A three-helix minibinder against a (2Fe-2S)-binding protein

The target was a (2Fe-2S)-binding protein from Chitinophagia, or possibly one domain of it, and the binder was a designed minibinder of 93 residues. Every structure and every outcome described here was computed by prediction models; none was measured in a laboratory.

Target sequence: MSQLNWKLVTQFPLTLEWPENNLLELEVDGQKFTLGKWKEGYYAFASKCPHASGRMAQGYINPLGQVVCPLHRYSFDMKNGRNTSGEGYFLKTYPLELRDGALFIGFKPFSLF
Starting design: SPEEEEAIEDFLDKYADVIDFIDDRLEENARSGSLSAATVARLRQIRREVQFSISQLLKNGSAEAVAFYDRQLRANLVFIARFMEEVEAAAQQ

Predicted starting complex, target first:
């Protein structure tokens, strides 16, 4: 069973300087990731697109709530990271928790074997 | 089953990290030229094999598929593990 190392992202996620596309590239504990805001939810996923390393924070969230890479417009489900445009790629996602209004991100220890 | 879904998710998470590591090294090499042509070719080959396995798991994932692709990729992971150790050692110089 995996154990998550929970790290603070921000005490007040609503007060982050959200750009118009509602995607922020952040770094916590040396790990870069993209934080997305859509409707009333927050989502965390990899900073780079698995296809050609497009910066996910430079893309957008479409009306179906999928994040779209700016380079080749591959789209991904922000909850499970699956490629919704059908190309067979996976966008790593990270679990988020709100704890007394503060936003935390869960990191899994890396293991090759 | 919940156990099967966890195995698939663990596979996807692990190999996404492998791809991210490879992409970081290739991006650094594009600026520095520090990697040999043979190493670059090997990393690209590993990336293609990992990406193929991910695509198969997304299409028709199962616990059996996870076990199969983990086994097929083991030599690639040994190379990546040694490469990670070499990068870490060089960074301490």
């Amino acid at each position: 069973m995996s154990q998550l190392n929970w790290k603070l992202v921000t005490q007040f996620p609503l007060t982050l300087e959200w750009p118009e596309n509602n995607l922020l590239e952040l770094e916590v504990d040396g790990q870069k990731f993209t934080l997305g805001k859509w409707k009333e939810g927050y989502y965390a996923f990899a900073s780079k697109c698995p296809h050609a390393s497009g910066r996910m924070a430079q893309g957008y969230i479409n009306p179906l709530g999928q994040v779209v890479c700016p380079l080749h417009r591959y789209s991904f489900d922000m909850k499970n990271g699956r490629n919704t445009s059908g190309e067979g790629y996976f966008l790593k996602t990270y679990p988020l928790e709100l704890r007394d209004g503060a936003l935390f991100i869960g990191f899994k220890p890396f293991s090759l074997f | 089953s919940p156990e099967e879904e966890e195995a698939i998710e663990d596979f996807l998470d692990k190999y996404a990290d492998v791809i991210d590591f490879i992409d970081d090294r290739l991006e650094e090499n594009a600026r520095s030229g520090s990697l040999s042509a043979a190493t670059v070719a090997r990393l690209r080959q590993i990336r293609r094999e990992v990406q193929f396995s991910i695509s198969q798991l997304l299409k028709n994932g199962s616990a059996e598929a996870v076990a199969f692709y983990d086994r097929q990729l083991r030599a690639n992971l040994v190379f990546i593990a040694r490469f990670m150790e070499e990068v870490e050692a060089a960074a301490q110089q």

The starting design was a bundle of three helices, all of which met the target. Helix 1 carried most of the charge. Its D20, D24 and E27 formed salt bridges with the target's K48, D17 paired with K92, and D10 paired with K108. Between these acids, L12 and A16 lay against the target's F90, and K14 hydrogen-bonded to the backbone of L112. Helix 2 faced the target loop around G88, where Q51 bonded to the backbone of G88 and L58 packed among R82, G88, Y89 and F90, while R47 reached the backbone of P50. Helix 3 was greasier: L77, V78, I80, A81 and M84 covered the target's tail at F110, L112 and F113, with R74 also resting on F113. This design served as the first baseline.

The first variant carried the edit A81->V. A81, on helix 3, was a small side chain lying against the target's F113. The variant was predicted to be affinity-lowering, and the baseline stayed as it was. V81 still met F113 and added contact with L112, so the contacts alone do not explain the loss. One inference is that the extra bulk was poorly accommodated at a position where alanine already fitted.

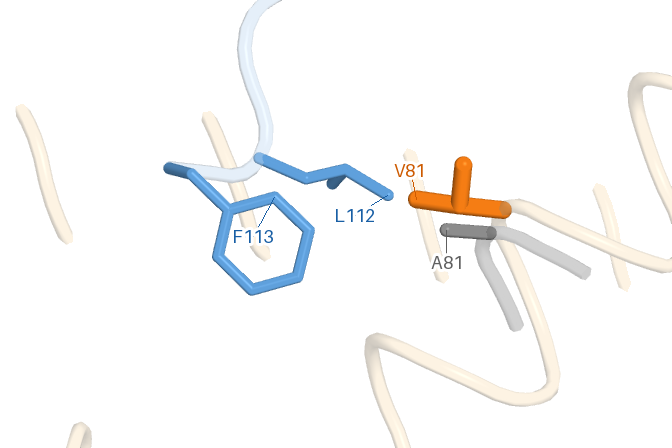
Close-up of A81->V beside target residues L112 and F113, with the old side chain in gray, the new one in orange and the target in blue. Here and below, any dashes link polar atoms that lie close in one sampled model; the text goes by what most predictions agree on, which may be fewer bonds.

The next variant combined E6->R and A7->R, near the start of helix 1. E6 had rested on the target's M1, and A7 had touched nothing steadily. The modelled interface was about as stable as before, and the baseline was kept. Neither arginine found a lasting partner, and L58 lost its contact with F90. The likely reading is that this end of the helix contributed little, so even a reversal of charge mattered little.

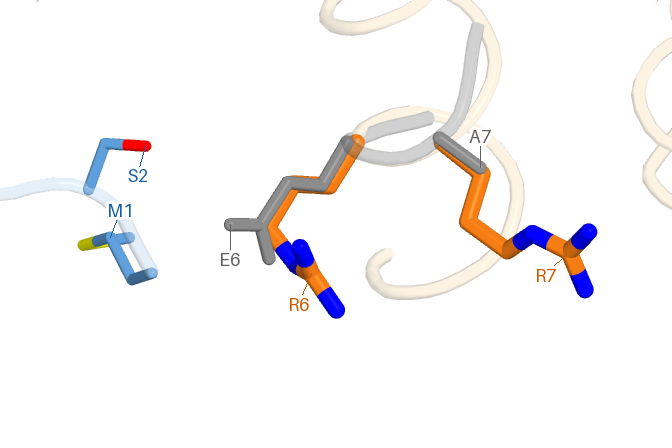
Close-up of E6->R and A7->R near target residues M1 and S2.

Another variant joined D20->E on helix 1 to F83->I on helix 3. D20 had formed a salt bridge with the target's K48; F83 had no steady contact with the target. The short version is likely better binding, and both edits were carried into a new baseline. The contacts do not show why. E20 gave up K48 and only grazed Q31, while I83 remained clear of the target. D24 and E27 still held K48, which may be why the lost salt bridge was affordable, but the gain cannot be assigned to either edit.

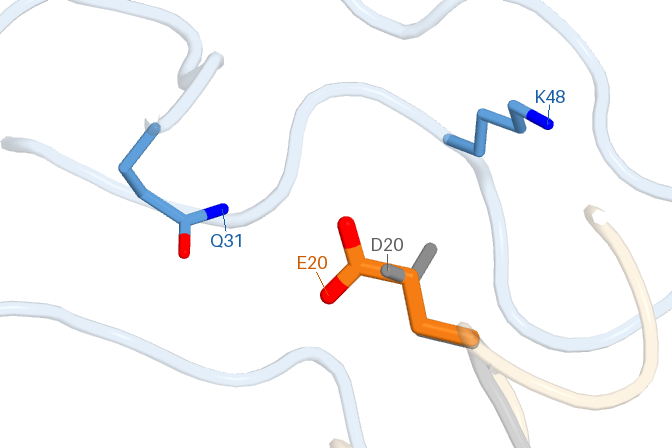
Close-up of D20->E with target residues Q31 and K48.

I80->V was tried alone. I80, on helix 3, had packed against the target's L112. Affinity was predicted to stay put, so the baseline did not change. V80 made only slight contact with L112. Both side chains are greasy and differ modestly in size, which probably explains why the trimming cost so little.

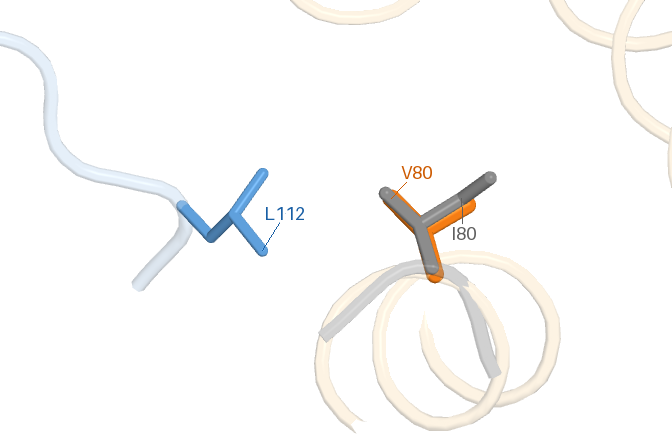
Close-up of I80->V beside target residue L112.

Three edits then came together: K59->F at the end of helix 2, and Y69->I and R74->Y on helix 3. K59 and Y69 had no steady contact with the target, while R74 had lain against F113. The variant was predicted to be affinity-enhancing, and all three edits joined the baseline. F59 now packed on G88, Y74 kept the contact with F113, and I69 still touched nothing. Elsewhere, S55 gained a side-chain hydrogen bond to the backbone of G88, D13 a salt bridge with K92, and V18 a contact with F110, while D10 lost K108 and L58 lost F90. Exchanging charged side chains for aromatic ones beside G88 and F113 plausibly helped, but the edits were never separated.

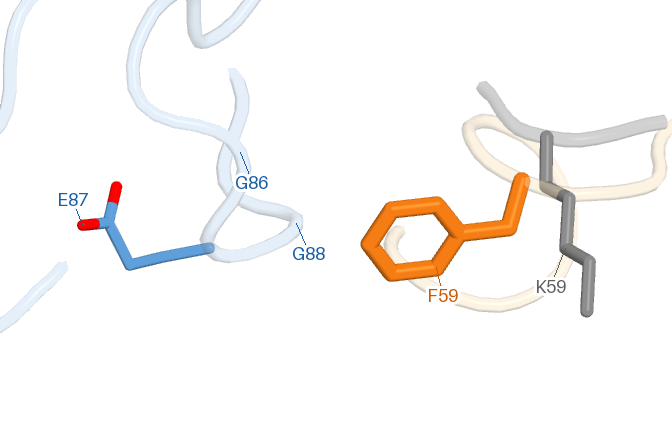
Close-up of K59->F beside target residues G86, E87 and G88.

The following variant paired Q51->L with S55->Q, both on helix 2. The side chains of Q51 and S55 had each hydrogen-bonded to the backbone of G88, and Q51 had also packed on Y89. The modelled interface was plausibly less stable, and the baseline stood. L51 kept Y89, and Q55 still lay against G88, but both hydrogen bonds were gone. Leucine has no polar group with which to replace the one at position 51, a likely part of the loss; the share due to Q55 is unknown.

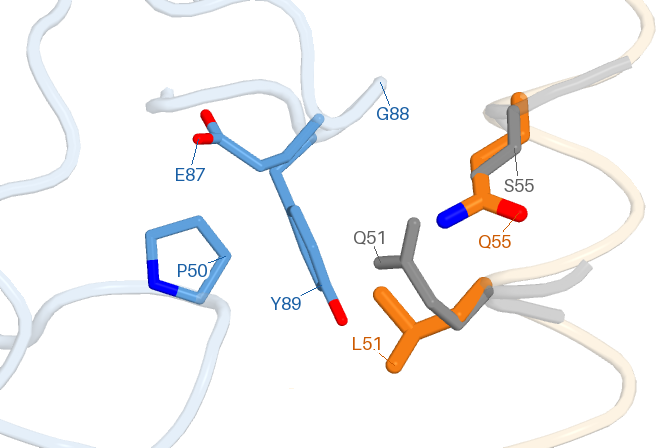
Close-up of Q51->L and S55->Q with target residues P50, E87, G88 and Y89.

D17->P and D24->E, both on helix 1, were tested together. D17 had held K92 through a salt bridge and also packed on F110; D24 had formed a salt bridge with K48. The short version is likely worse binding, so neither edit was kept. P17 still met F110 but had no charge to offer K92, and E24 found no steady partner although its charge was unchanged. D13 also lost its salt bridge with K92, and E20 lost a hydrogen bond to Q31. Weaker charge pairing with the target's lysines is the probable cause.

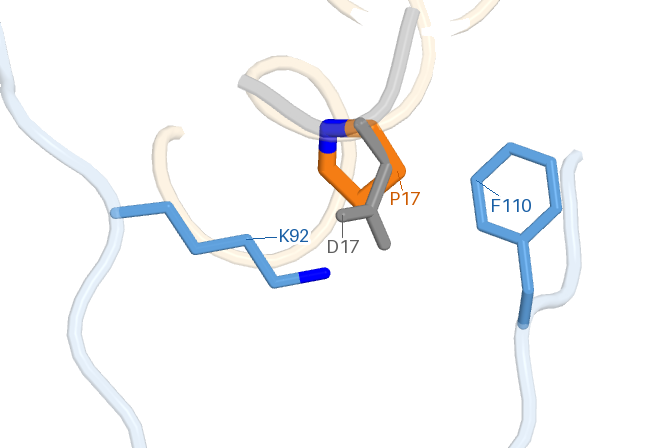
Close-up of D17->P with target residues K92 and F110.

A further variant brought L12->S and A16->K on helix 1 together with I80->M on helix 3. L12 had packed on F90, A16 on F90 and K92, and I80 on L112. Affinity was predicted to fall by a large margin, and the baseline was retained. The model did not settle on a reliable arrangement, so no new contacts can be read. Serine offers F90 little greasy surface, and a lysine at position 16 would bring positive charge towards K92; either may have contributed, but the edits cannot be told apart.

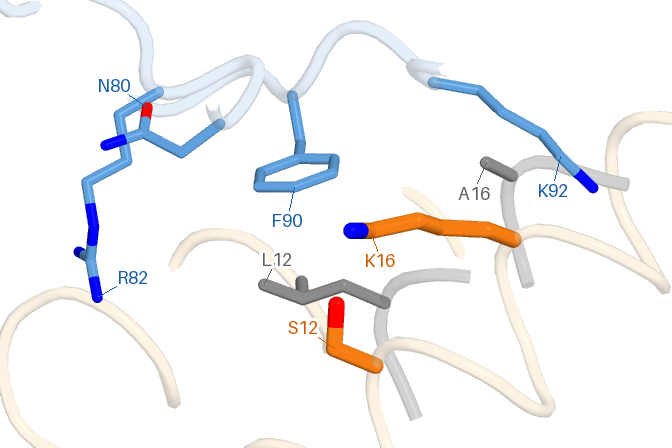
Close-up of L12->S and A16->K near target residues N80, R82, F90 and K92.

V78->L was made alone on helix 3, where V78 had packed on the target's F113. The variant was predicted to be affinity-preserving, and the baseline was unchanged. L78 kept the same contact, and D10 regained its salt bridge with K108 without visible benefit. One greasy side chain had replaced another, which probably accounts for the small effect.

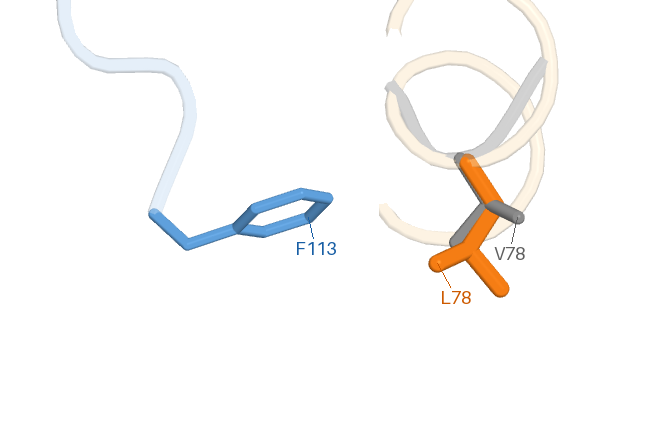
Close-up of V78->L beside target residue F113.

D13->Y was also a single edit, on helix 1. D13 had formed a salt bridge with the target's K92. The modelled interface was plausibly more stable, and Y13 entered the baseline. The tyrosine packed across F90, K92 and T93 and hydrogen-bonded to T93. A16 and D17 no longer packed on K92, though D17 kept its salt bridge there. The likely reason is that a broad aromatic side chain that is also polar could use this mixed patch more fully than a small acid could.

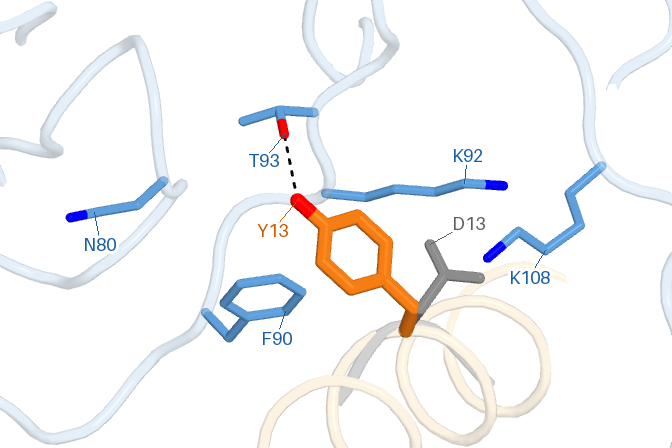
Close-up of D13->Y with target residues N80, F90, K92, T93 and K108.

The variant that followed held S55->D on helix 2 and L77->Q on helix 3. S55 had bonded to the backbone of G88 and packed against it, while L77 had covered L112 and F113. The short version is likely much worse binding, and the baseline was kept. D55 hardly met G88, Q77 kept F113 but lost L112, and V18 lost F110. Placing a polar side chain against the greasy L112 and F113 was probably costly, though the aspartate may have shared the blame.

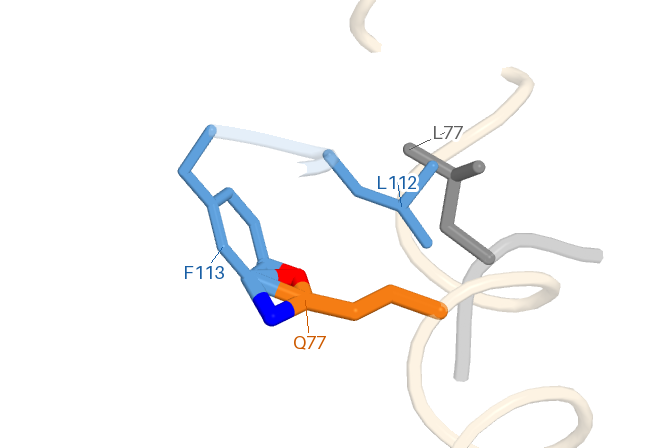
Close-up of L77->Q beside target residues L112 and F113.

A16->L and E20->I followed, both on helix 1. A16 had packed on F90, and E20 had hydrogen-bonded to Q31. Affinity was expected to decrease sharply, and the baseline remained in place. Yet L16 covered both F90 and K92, and I20 packed on K92, so greater greasy contact did not bring a better prediction. The bond to Q31 was lost, as were Y13's packing on T93 and L58's on R82. Losing the polar group at position 20 may have hurt, but the contacts do not fully explain so large a drop.

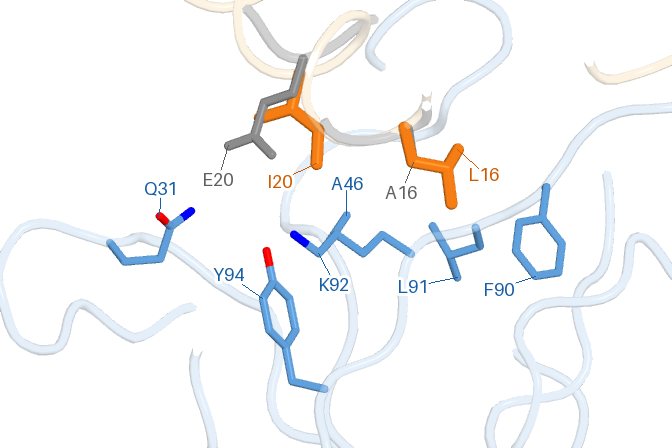
Close-up of A16->L and E20->I with target residues Q31, A46, F90, L91, K92 and Y94.

Y13->L on helix 1 was combined with L77->I on helix 3. Y13 had spanned F90, K92 and T93 with a hydrogen bond to T93, and L77 had packed on L112 and F113. The variant was predicted to be affinity-lowering, and neither edit was adopted. L13 kept only F90, while I77 held both of its old partners; D24 also lost its salt bridge with K48. Leucine lacks tyrosine's ring and polar group, a probable source of the loss, although the isoleucine cannot be excluded.

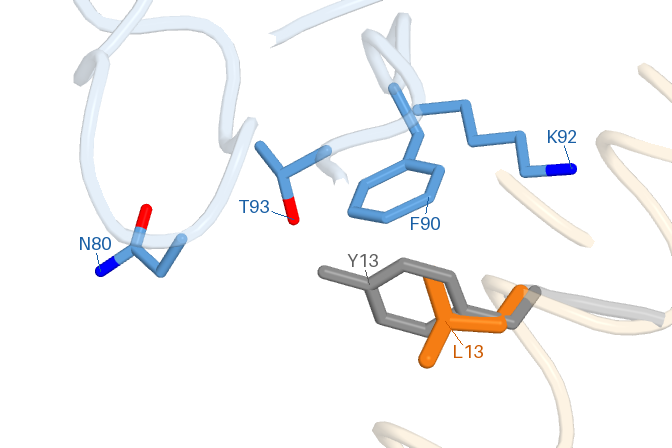
Close-up of Y13->L with target residues N80, F90, K92 and T93.

The next variant changed Q56->R and L57->V on helix 2 and N60->L in the loop after it. None of the three original residues had steady contact with the target. The modelled interface was plausibly as stable as before, and the baseline stayed. The new residues touched nothing steadily either. D10 and E20 gained salt bridges with K108 and K92, while F59 lost G88. The muted result fits positions that do not face the target.

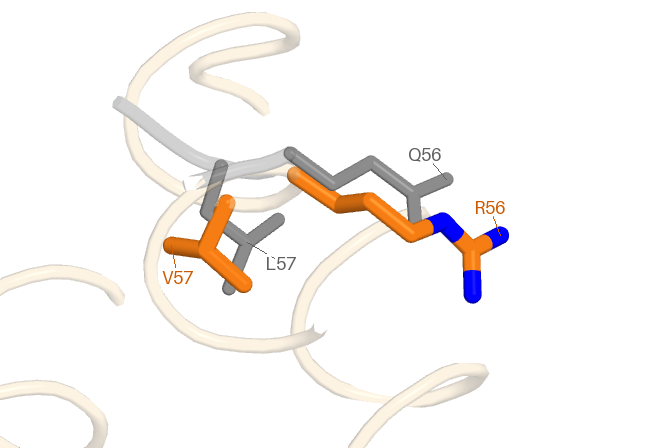
Close-up of Q56->R and L57->V, where no target residue lies close enough to be drawn.

F21->V on helix 1 was joined with R47->S on helix 2. F21 had packed on the target's F110, and the side chain of R47 had bonded to the backbone of P50. The short version is likely worse binding, so the baseline was unchanged. V21 still met F110, but S47 reached nothing. K14 stopped packing on L112, V18 lost F110, and D24 lost K48. Both new side chains were smaller, and that lost reach is the likely reason, with no way to divide it between them.

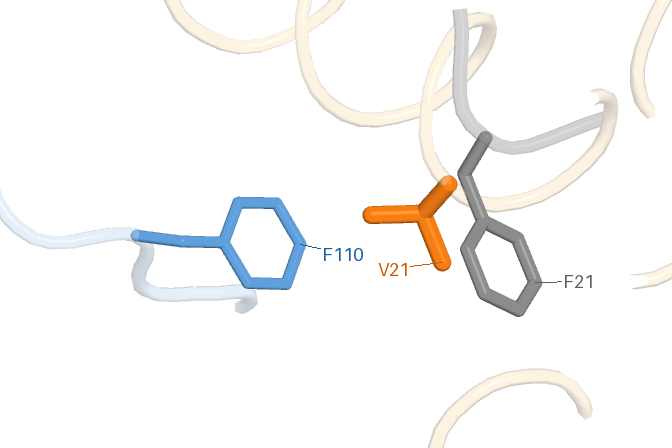
Close-up of F21->V beside target residue F110.

Another variant carried K14->R and D24->N on helix 1 with F59->Y on helix 2. K14 had bonded to the backbone of L112 and packed on it, D24 had paired with K48, and F59 had lain against G88. Affinity was predicted to decrease, and none of the edits was kept. R14 packed on S111 and L112 without the hydrogen bond, and N24 only brushed K48. Y59 kept G88 and gained a bond to the backbone of G86, which did not rescue the variant. Asparagine's lack of charge probably weakened the hold on K48, though the arginine may have mattered as well.

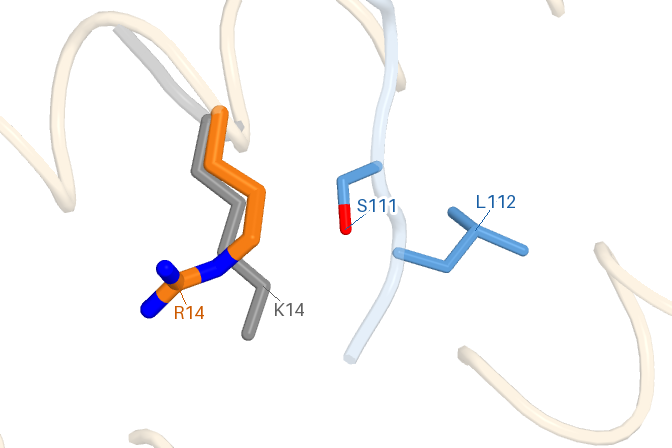
Close-up of K14->R beside target residues S111 and L112.

I8->L on helix 1, Q51->N on helix 2 and V78->D on helix 3 were tried together. I8 had only skimmed R82, Q51 had bonded to the backbone of G88 and packed on Y89, and V78 had lightly touched F113. The variant was predicted to be affinity-lowering, and the baseline stood. L8 lost its slight contact, N51 kept Y89 but bonded to the backbone of P50 instead of G88, and D78 stayed at the edge of F113. S55 lost its own bond to G88, and Y13 lost T93, while D10 regained K108 and D23 bonded to S53. A charged residue beside greasy F113 is a plausible fault, but the shorter side chain at position 51 may be another.

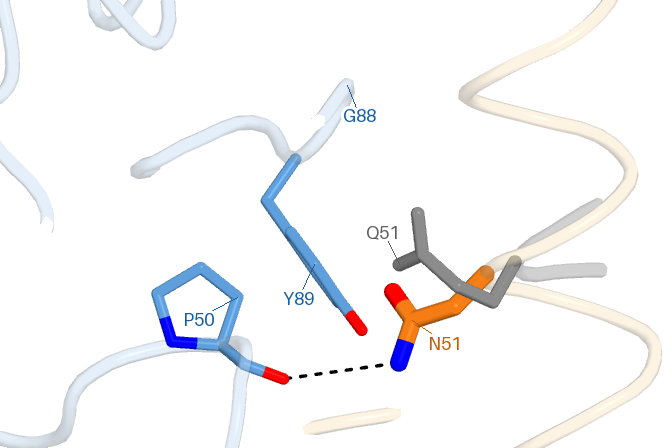
Close-up of Q51->N with target residues P50, G88 and Y89.

The overall best was therefore the baseline set by D13->Y, which also carried D20->E, F83->I, K59->F, Y69->I and R74->Y. It was predicted to bind far better than the starting design, and its modelled interface was confident.

Final design: SPEEEEAIEDFLYKYADVIEFIDDRLEENARSGSLSAATVARLRQIRREVQFSISQLLFNGSAEAVAFIDRQLYANLVFIARIMEEVEAAAQQ

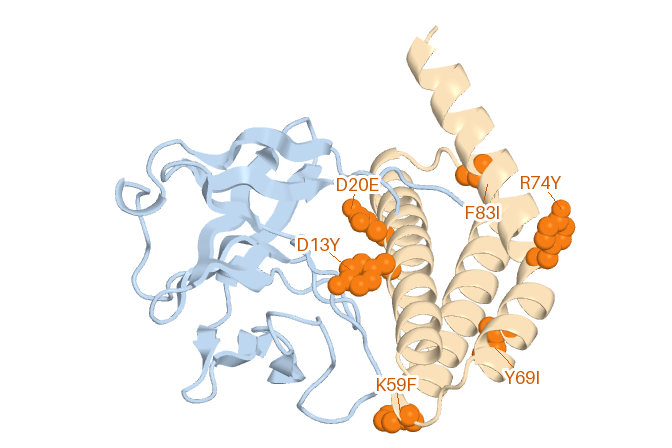
The whole final complex, with the target in pale blue, the binder in pale orange and the side chains that differ from the start as orange spheres.

Taken together, the predictions favored a binder that met three different surfaces of this target. At F90, K92 and T93, they favored a tyrosine at position 13. It outdid aspartate in a clean comparison, and leucine fared worse, though in company with another edit. Nearby, L12 and the small A16 were best left alone: both variants that enlarged A16 were predicted to be far worse, but each carried other edits.

At the lysines, the predictions favored acids: D17 for K92, and D24 with E27 for K48. Both replacements of D24, one of them another acid, came in weaker variants, again with partners. Glutamate at position 20 belonged to an improved variant and isoleucine to a much poorer one, which hints at a polar need there.

Around G88, polar side chains of the right size seemed to matter. Q51 and S55 bonded to its backbone, and every variant that changed either was predicted to be worse, though never through one edit alone. R47 and K14 played similar parts at P50 and L112, and F59 added an aromatic contact to G88.

Against F110, L112 and F113, the predictions favored greasy or aromatic side chains: F21, Y74, L77, I80 and M84. Modest trims or swaps at positions 78 and 80 were tolerated when made alone, whereas valine at 81 was not. Polar or charged residues at 77 and 78 appeared only in weaker variants and are best avoided. Positions 6, 7, 56, 57 and 60 seemed free to vary. More contact was not reliably better: several variants gained contacts and were still predicted to bind less well.